Design review: an antibody Fv against a plant ACT-like domain

The target is a plant bHLH transcription factor ACT-like domain-containing protein from Pentapetalae, and the sequence used may cover just one domain.

Target sequence: MASKLQKRMTLRRKLHVLKTLTNSKSEVKVEKVGEEFLVRVTCKKGQDVLVSILEAFEEMGLNVLQARVSCNYFLNIEAIVKAQDQGIDVREITQAVHKAIGKQDGEGTQIL

Starting Fv: VH: QVQLVQSGAEVKKPGSSVKVSCKASGYTSKYQAMHWVRQAPGQGLEWMGWINIEKGITQYNEKFKGRVTITADKSTSTAYMELSSLRSEDTAVYYCARFGNRESYWGQGTTVTVSS VL: DIQMTQSPSSLSASVGDRVTITCKASQNIYIYVAWYQQKPGKAPKSLISSASRLQSGVPSRFSGSGSGTDFTLTISSLQPEDFATYFCQQYFDSPTTFGQGTKVEIK

Co-folded model of the target and the binder:
């Protein structure tokens, strides 16, 4: 019973990710939890996408406390980050991560 | 090529105030704070506080909270540290700095001498 | 506040020696440690960030290691220009805090 239900939930998650990537979109979700941020990213695989996201964190003064990266059909990143100084918010992190992904996807919004 | 350039040395009497400036030039991240750190002769480094220049948010070392005021002028990328009610033990070199990125950048230091 | 305890407070060494300086944090700070070199009358100079990341222009004889609470700065073959005071700093949490320093002197 529980195993069958979890298979269905996994299929729905996989289908959602496929729809996102078919539409040439990434999925970025950022939540503030206490003094930390949970950053979850699902996007197309790319050689430098992870590096670009980590570089964005460095520029924002975010210390990575934990990161989980899986690379099966998609690049999935789940990171817990902590701001070195107060003043960074969820919106800024979300925007910076989208920008980092867009640079690697070649979307043409920022020519090189 | 971030550079932090501080105002010149100061000689002050006990009970007065000093205001040190720190101008940032070159590439600087709008997300990162400007810190103030002092070093008394022959002593270690002591953190005083920081300011986020873009947002004006500050945090102070509680040791100095009643006497230190950190401000900034966003249009000139300049931070200021004012220390009031000076005592002889406030004689130190005062640094501005940016920390915790790929690199840290320090100003050249401002010597403040407090003597009767 | 996170206390950084640095040891030794001073050491004497000869040119060519391997020098090891340690820094212990009062709590887990992951890898968020920097190391600085300071010569008399000068501002601190960045050597290492993120426990092991060598800064631009710093000679490869300098290296850093550690995670969690225990961190080490190593100079593999001491040179005449390396006689200075060395500091560790945690930038994991506010307020940032520094070790007391290690003075490296000529034997």
């Amino acid at each position: 019973m529980a195993s069958k239900l979890q298979k269905r939930m996994t299929l729905r998650r996989k289908l959602h990710v496929l729809k996102t990537l078919t539409n040439s979109k990434s999925e970025v979700k950022v939540e503030k939890v206490g003094e930390e941020f949970l950053v979850r990213v699902t996007c197309k695989k790319g050689q430098d996408v992870l590096v670009s996201i980590l570089e964005a964190f460095e520029e924002m003064g975010l210390n990575v406390l934990q990161a989980r990266v899986s690379c099966n059909y998609f690049l999935n990143i789940e990171a817990i980050v902590k701001a070195q100084d107060q003043g960074i918010d969820v919106r800024e992190i979300t925007q910076a991560v989208h920008k980092a992904i867009g640079k690697q996807d070649g979307e043409g919004t920022q020519i090189l | 090529q971030v550079q932090l350039v501080q105002s010149g040395a100061e000689v002050k009497k006990p009970g007065s105030s000093v205001k040190v400036s720190c101008k940032a030039s070159g590439y600087t991240s709008k997300y990162q704070a400007m810190h103030w750190v002092r070093q008394a002769p022959g002593q270690g480094l002591e953190w005083m506080g920081w300011i986020n220049i873009e947002k004006g948010i500050t945090q102070y070392n509680e040791k100095f909270k009643g006497r230190v005021t950190i401000t900034a002028d966003k249009s000139t990328s300049t931070a200021y540290m004012e220390l009031s009610s000076l005592r002889s033990e406030d004689t130190a070199v005062y640094y501005c700095a940016r920390f915790g990125n790929r690199e840290s950048y320090w100003g050249q230091g401002t010597t403040v001498t407090v003597s009767s | 506040d996170i206390q950084m305890t640095q040891s030794p407070s001073s050491l004497s060494a000869s040119v060519g020696d391997r020098v090891t300086i340690t820094c212990k944090a009062s709590q887990n700070i992951y890898i968020y440690v920097a190391w600085y070199q300071q010569k008399p009358g000068k501002a601190p100079k960045s050597l290492i960030s993120s426990a092991s990341r060598l800064q631009s222009g710093v000679p490869s004889r300098f290296s850093g290691s550690g995670s969690g609470t225990d961190f080490t700065l190593t100079i593999s073959s001491l040179q005449p220009e390396d006689f200075a005071t060395y500091f560790c700093q945690q930038y994991f949490d506010s307020p940032t805090t520094f070790g007391q320093g290690t003075k490296v002197e000529i034997k």

The site spans an acidic helical patch (Glu58, Glu59, Glu92), a strand (Asn63 to Leu65), and a stretch running from Lys82 into the Gln84 to Ile88 loop. Binder residues are marked VH or VL and numbered sequentially along each chain; unmarked residues belong to the target. All structures and mutation effects are inferred from computation, not measured. Each candidate is compared with the baseline, the best design so far.

1. Set against the baseline, VL Y32H is predicted to bind less well. In CDR-L1, VL Tyr32 rests against Asn63 and hydrogen-bonds to the Val64 backbone. The shorter histidine keeps the packing but bonds to Asn63 instead, apparently a poor exchange. Tyrosine stays.

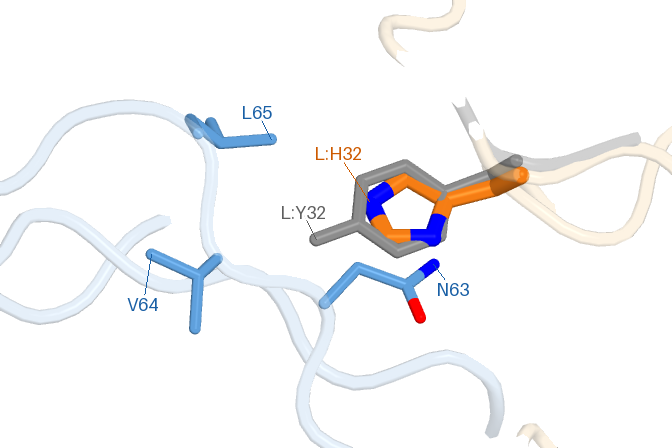
VL Y32H beside Asn63, Val64 and Leu65, with the old side chain gray, the new one orange and target residues blue. These views use one predicted model apiece and draw its polar contacts as dashes; the text counts only contacts that most of the models share.

2. VH I57F is judged equivalent to the baseline in modelled binding. In CDR-H2, VH Ile57 only grazes Gly87, whereas the larger phenylalanine lies against it. This extra contact with the loop brings no evident benefit, and the mutation is not kept.

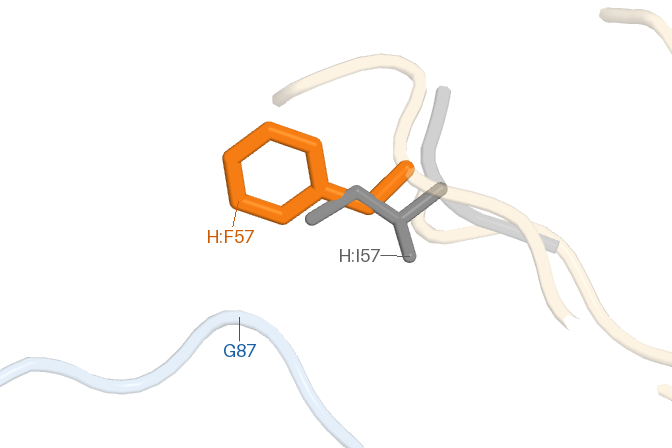
VH I57F beside target Gly87.

3. The VH H35Y mutation leaves predicted affinity about the same. Histidine and tyrosine both hydrogen-bond to Asp85 from this CDR-H1 position, so either donor seems to suit the carboxylate. The baseline is unchanged.

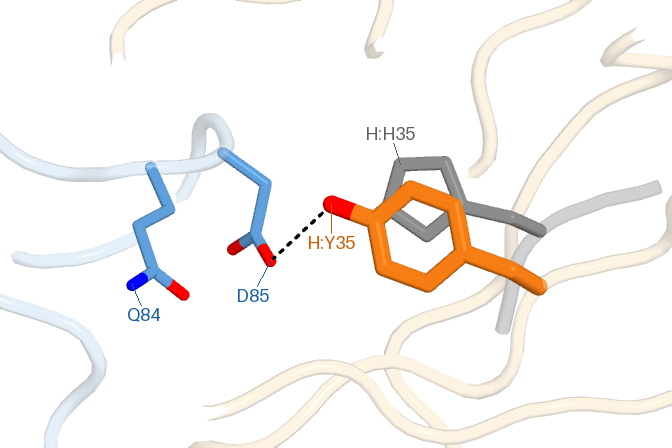
VH H35Y beside target Gln84 and Asp85.

4. The candidate combining VH F99L and VL R53S is indistinguishable from the baseline in predicted binding. VH Phe99 in CDR-H3 brushes Gln84, and VL Arg53 in CDR-L2 forms a salt bridge with Glu58. Neither replacement holds a lasting contact, which suggests the bridge is dispensable here. The pair is not carried forward.

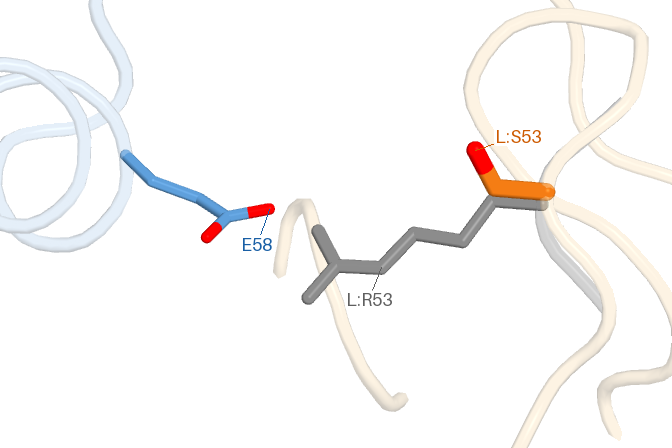
VL R53S beside target Glu58.

5. VH A33H is judged better than the baseline in modelled binding. Like alanine, histidine at this CDR-H1 position sits against Asp85, but it also reaches the Gln86 backbone with a hydrogen bond. Elsewhere, VH Ser29 gains packing against Glu59, while VH His35 loses its bond to Asp85 and VH Lys55 its packing against Gly87. The new hold on the loop backbone plausibly outweighs these losses. This candidate becomes the baseline.

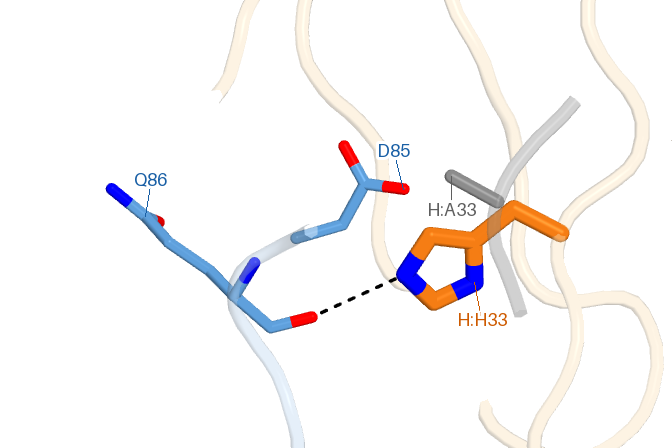
VH A33H beside target Asp85 and Gln86.

6. Together, VH Y31Q and VL S94L severely compromise predicted affinity. In the baseline, VH Tyr31 in CDR-H1 covers Glu59 and Met60, while VL Ser94 in CDR-L3 bonds to Asp85 and, backbone to backbone, to Gln84. The candidate cannot be placed reliably on the target, so its contacts are unknown. Losing the aromatic surface, the serine hydroxyl or both could be responsible. Both mutations are dropped.

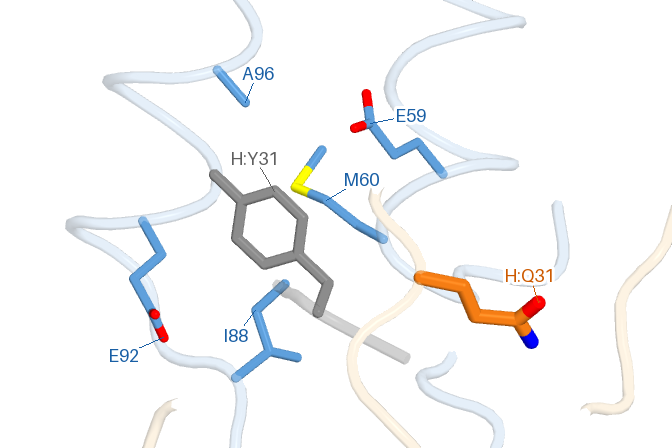
VH Y31Q laid onto the baseline pose, beside target Glu59, Met60, Ile88, Glu92 and Ala96.

7. Set against the baseline, VL F92Q shows superior predicted binding. In CDR-L3, VL Phe92 contacts Leu65 and Lys82 and bonds to the latter through its backbone. Glutamine instead hydrogen-bonds to Asn63, suggesting that a polar partner for that amide serves better than a hydrophobic ring. The gain comes although VH Ser29 and VL Asp93 lose packing against Glu59 and Lys82, respectively, and VL Ser94 loses its backbone bond to Gln84. The mutation joins the baseline.

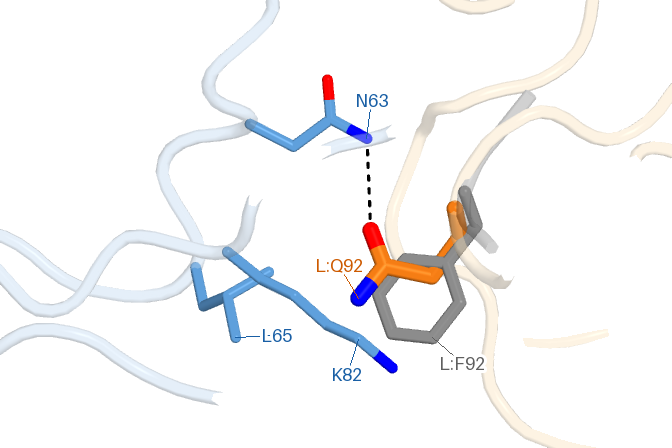
VL F92Q beside target Asn63, Leu65 and Lys82.

8. VL Y32S is judged far worse than the baseline in modelled binding. Serine bonds to Asn63 but gives up the tyrosine's packing against Asn63 and Val64 and its bond to the Val64 backbone. VH Asn101 gains a bond to Asn63, and VH Tyr31 loses contact with Ile88. A hydroxyl without the ring's reach and surface appears inadequate, so tyrosine stays.

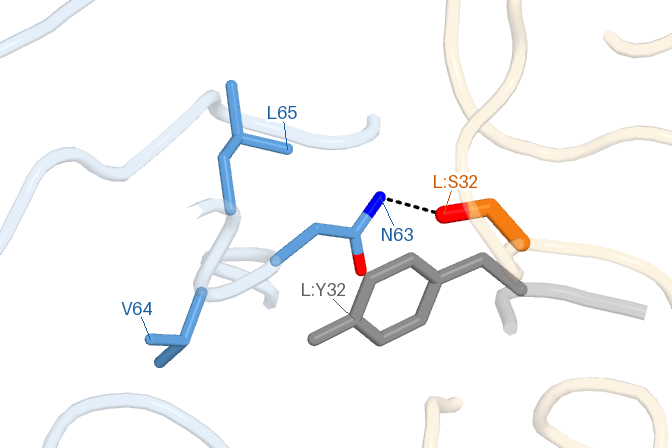
VL Y32S beside target Asn63, Val64 and Leu65.

9. The VL Y32I mutation sharply reduces predicted affinity. Isoleucine touches Asn63 and Leu65, but its side chain cannot bond to the Val64 backbone, and the Fv shifts. VH Asn52 gains a bond to Asp85, while VH Tyr31 loses its packing against Glu59, VH His33 its bond to Gln86, and VL Arg53 its bridge to Glu58. The tyrosine may therefore help position both chains, and it is retained.

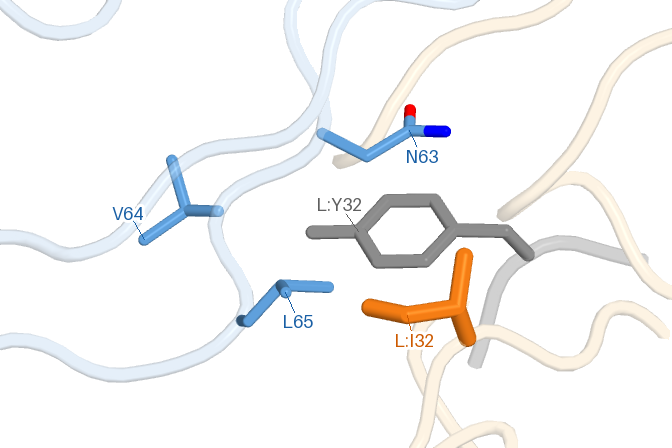
VL Y32I beside target Asn63, Val64 and Leu65.

10. The candidate with VL Y91H and VL D93G is predicted to bind better than the baseline. In CDR-L3, histidine preserves the tyrosine's backbone bond to Asn63 and its contact with Gln84. Glycine gives up the salt bridge to Lys82 and only skims Lys82 and Gln84. In CDR-H3, VH Asn101 trades packing against Glu58 for a bond to Asn63, and VH Arg102 gains packing and a backbone bond with Glu58, which loses its bridge to VL Arg53. A smaller ring or a more flexible loop might let CDR-H3 settle, but neither mutation can be credited alone. Both enter the baseline.

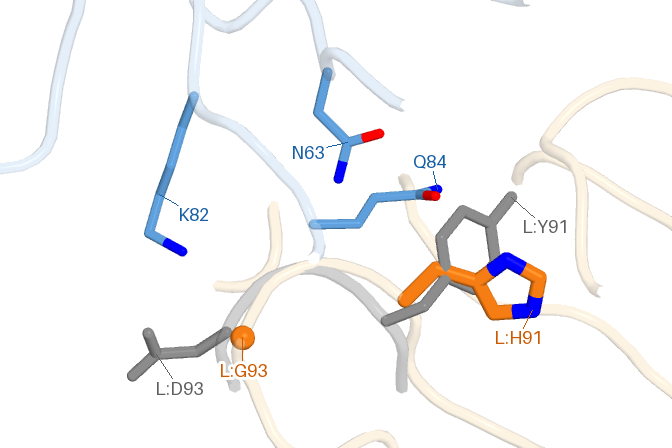
VL Y91H and VL D93G beside target Asn63, Lys82 and Gln84.

11. VH H33A with VH N101I is judged equivalent to the baseline in modelled binding. Alanine keeps the Asp85 contact but loses the Gln86 backbone bond. Isoleucine replaces the asparagine's bonds to Glu58, Asn63 and Gln84 with packing against Glu58, Gly61, Leu62 and Gln84. Other contacts rearrange, mainly around Glu58 and Asp85. The added packing may offset the lost bonds, though the two effects are not separated. Neither mutation is kept.

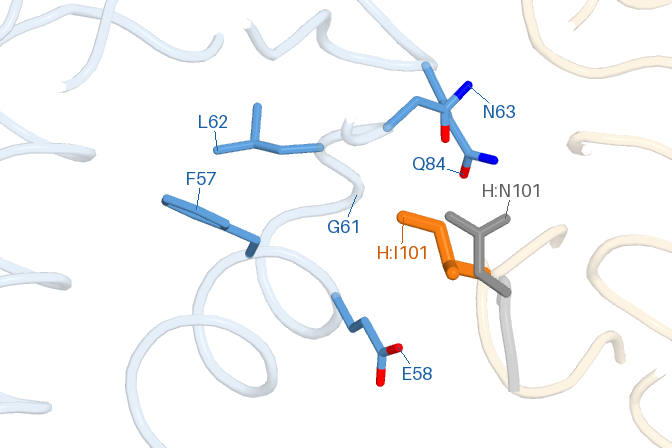
VH N101I beside target Phe57, Glu58, Gly61, Leu62, Asn63 and Gln84.

12. The VH S29A mutation spares predicted affinity. Both small side chains lie against Glu59 from CDR-H1, so the hydroxyl seems unnecessary. VH Tyr31 exchanges contact with Glu59 for Glu92, and Glu58 and Asp85 each change partners, with no clear net effect. Serine stays.

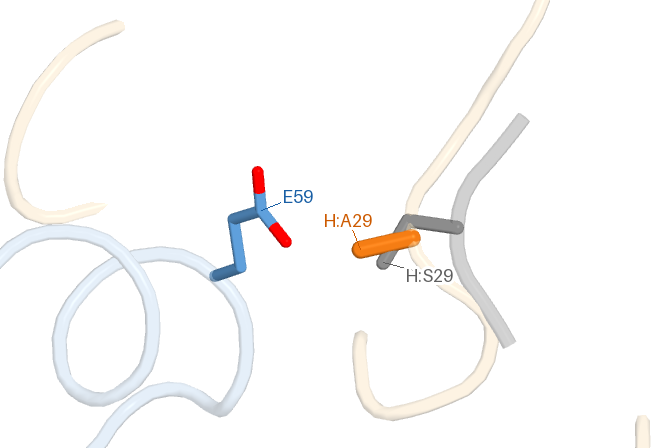
VH S29A beside target Glu59.

13. Set against the baseline, VH W50N is indistinguishable in predicted binding. In CDR-H2, asparagine keeps the tryptophan's hydrogen bond to Asp85 but not its packing against Asp85 and Gln86. VH His35 also replaces VL Ser94 as a partner for Asp85. A donor may be enough here, without the large ring. The baseline is unchanged.

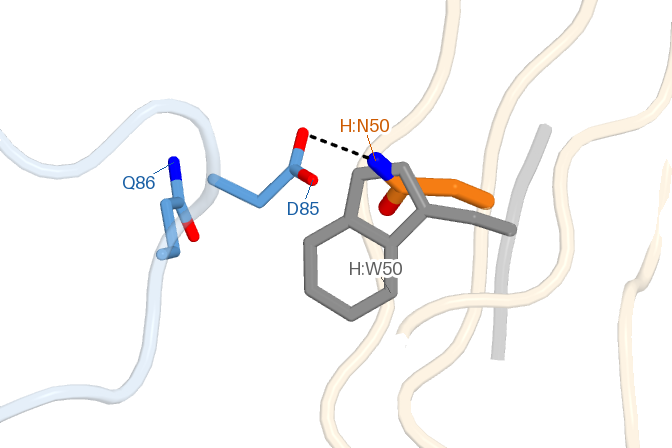
VH W50N beside target Asp85 and Gln86.

14. VL Y30D is judged far worse than the baseline in modelled binding. VL Tyr30 in CDR-L1 covers Leu65, whereas aspartate scarcely reaches Val64 or Leu65. VL Gln92 loses its backbone bond to Lys82, and Asp85 again switches from VL Ser94 to VH His35. A short, charged side chain is probably a poor match for the hydrophobic leucine. The mutation is dropped.

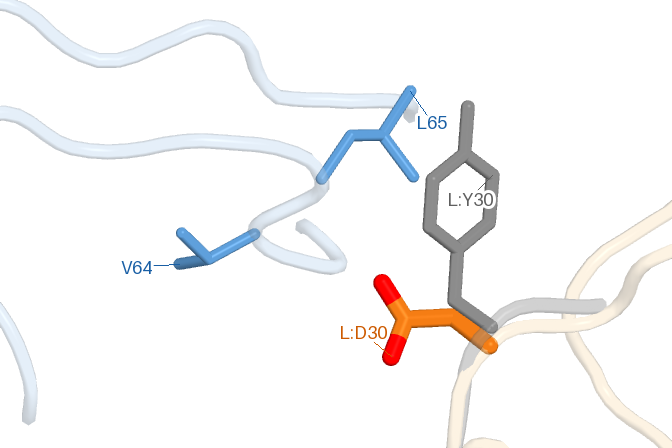
VL Y30D beside target Val64 and Leu65.

15. The VL Y32W mutation compromises predicted affinity. Tryptophan retains packing against Asn63 and Val64 but misses the Val64 backbone bond. Among other adjustments, VL His91 gains a bond to Gln84 and VH Arg102 loses one to Glu58. As with histidine, an aromatic ring seems to supply only part of what tyrosine offers. The baseline stands.

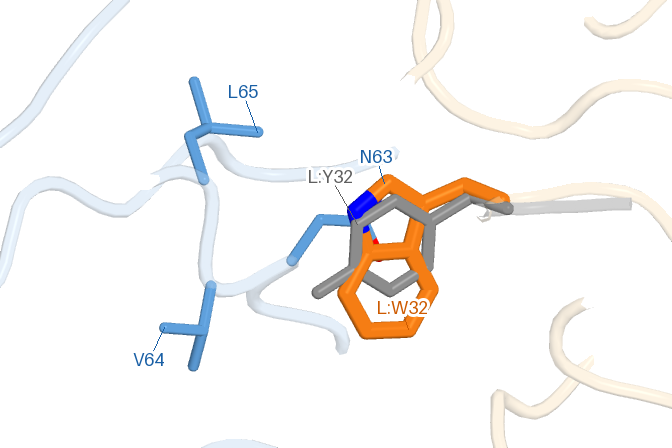
VL Y32W beside target Asn63, Val64 and Leu65.

The best design is candidate 10, which carries VH A33H and VL Y91H, F92Q and D93G. It is predicted to bind far better than the starting Fv, and its interface is modelled with confidence.

Final Fv: VH: QVQLVQSGAEVKKPGSSVKVSCKASGYTSKYQHMHWVRQAPGQGLEWMGWINIEKGITQYNEKFKGRVTITADKSTSTAYMELSSLRSEDTAVYYCARFGNRESYWGQGTTVTVSS VL: DIQMTQSPSSLSASVGDRVTITCKASQNIYIYVAWYQQKPGKAPKSLISSASRLQSGVPSRFSGSGSGTDFTLTISSLQPEDFATYFCQQHQGSPTTFGQGTKVEIK

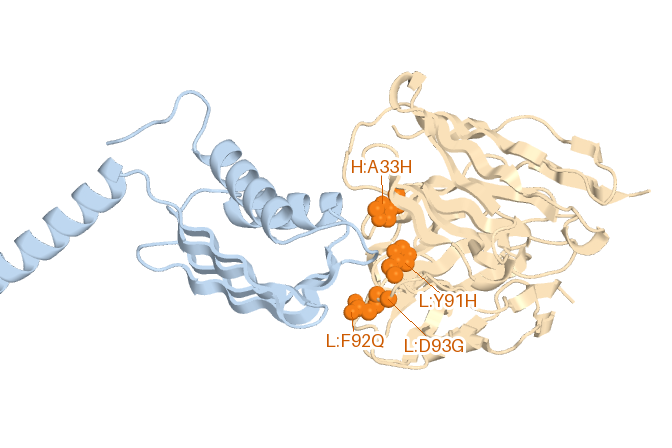
The final complex, with the target pale blue, the binder pale orange and side chains that differ from the start as orange spheres.

Along the target strand, the predictions favor tyrosines at VL 30, covering Leu65, and VL 32, bonding to the Val64 backbone. Every replacement tried at VL 32 loses that bond and fares worse, the nonaromatic ones most of all. They also favor polar partners for the Gln86 backbone and Asn63, supplied by VH His33 and VL Gln92, along with the pairing of VL His91 and VL Gly93. VH Tyr31 and VL Ser94 are best preserved, although their contributions are not separated.

VH 29, 35, 50 and 57 tolerate the mutations tried, and the salt bridges from VL 53 and VL 93 appear dispensable. The clearest changes to avoid, by these predictions, are removing either CDR-L1 tyrosine ring, placing an acid beside Leu65, and giving up the hydrogen bond to the Val64 backbone.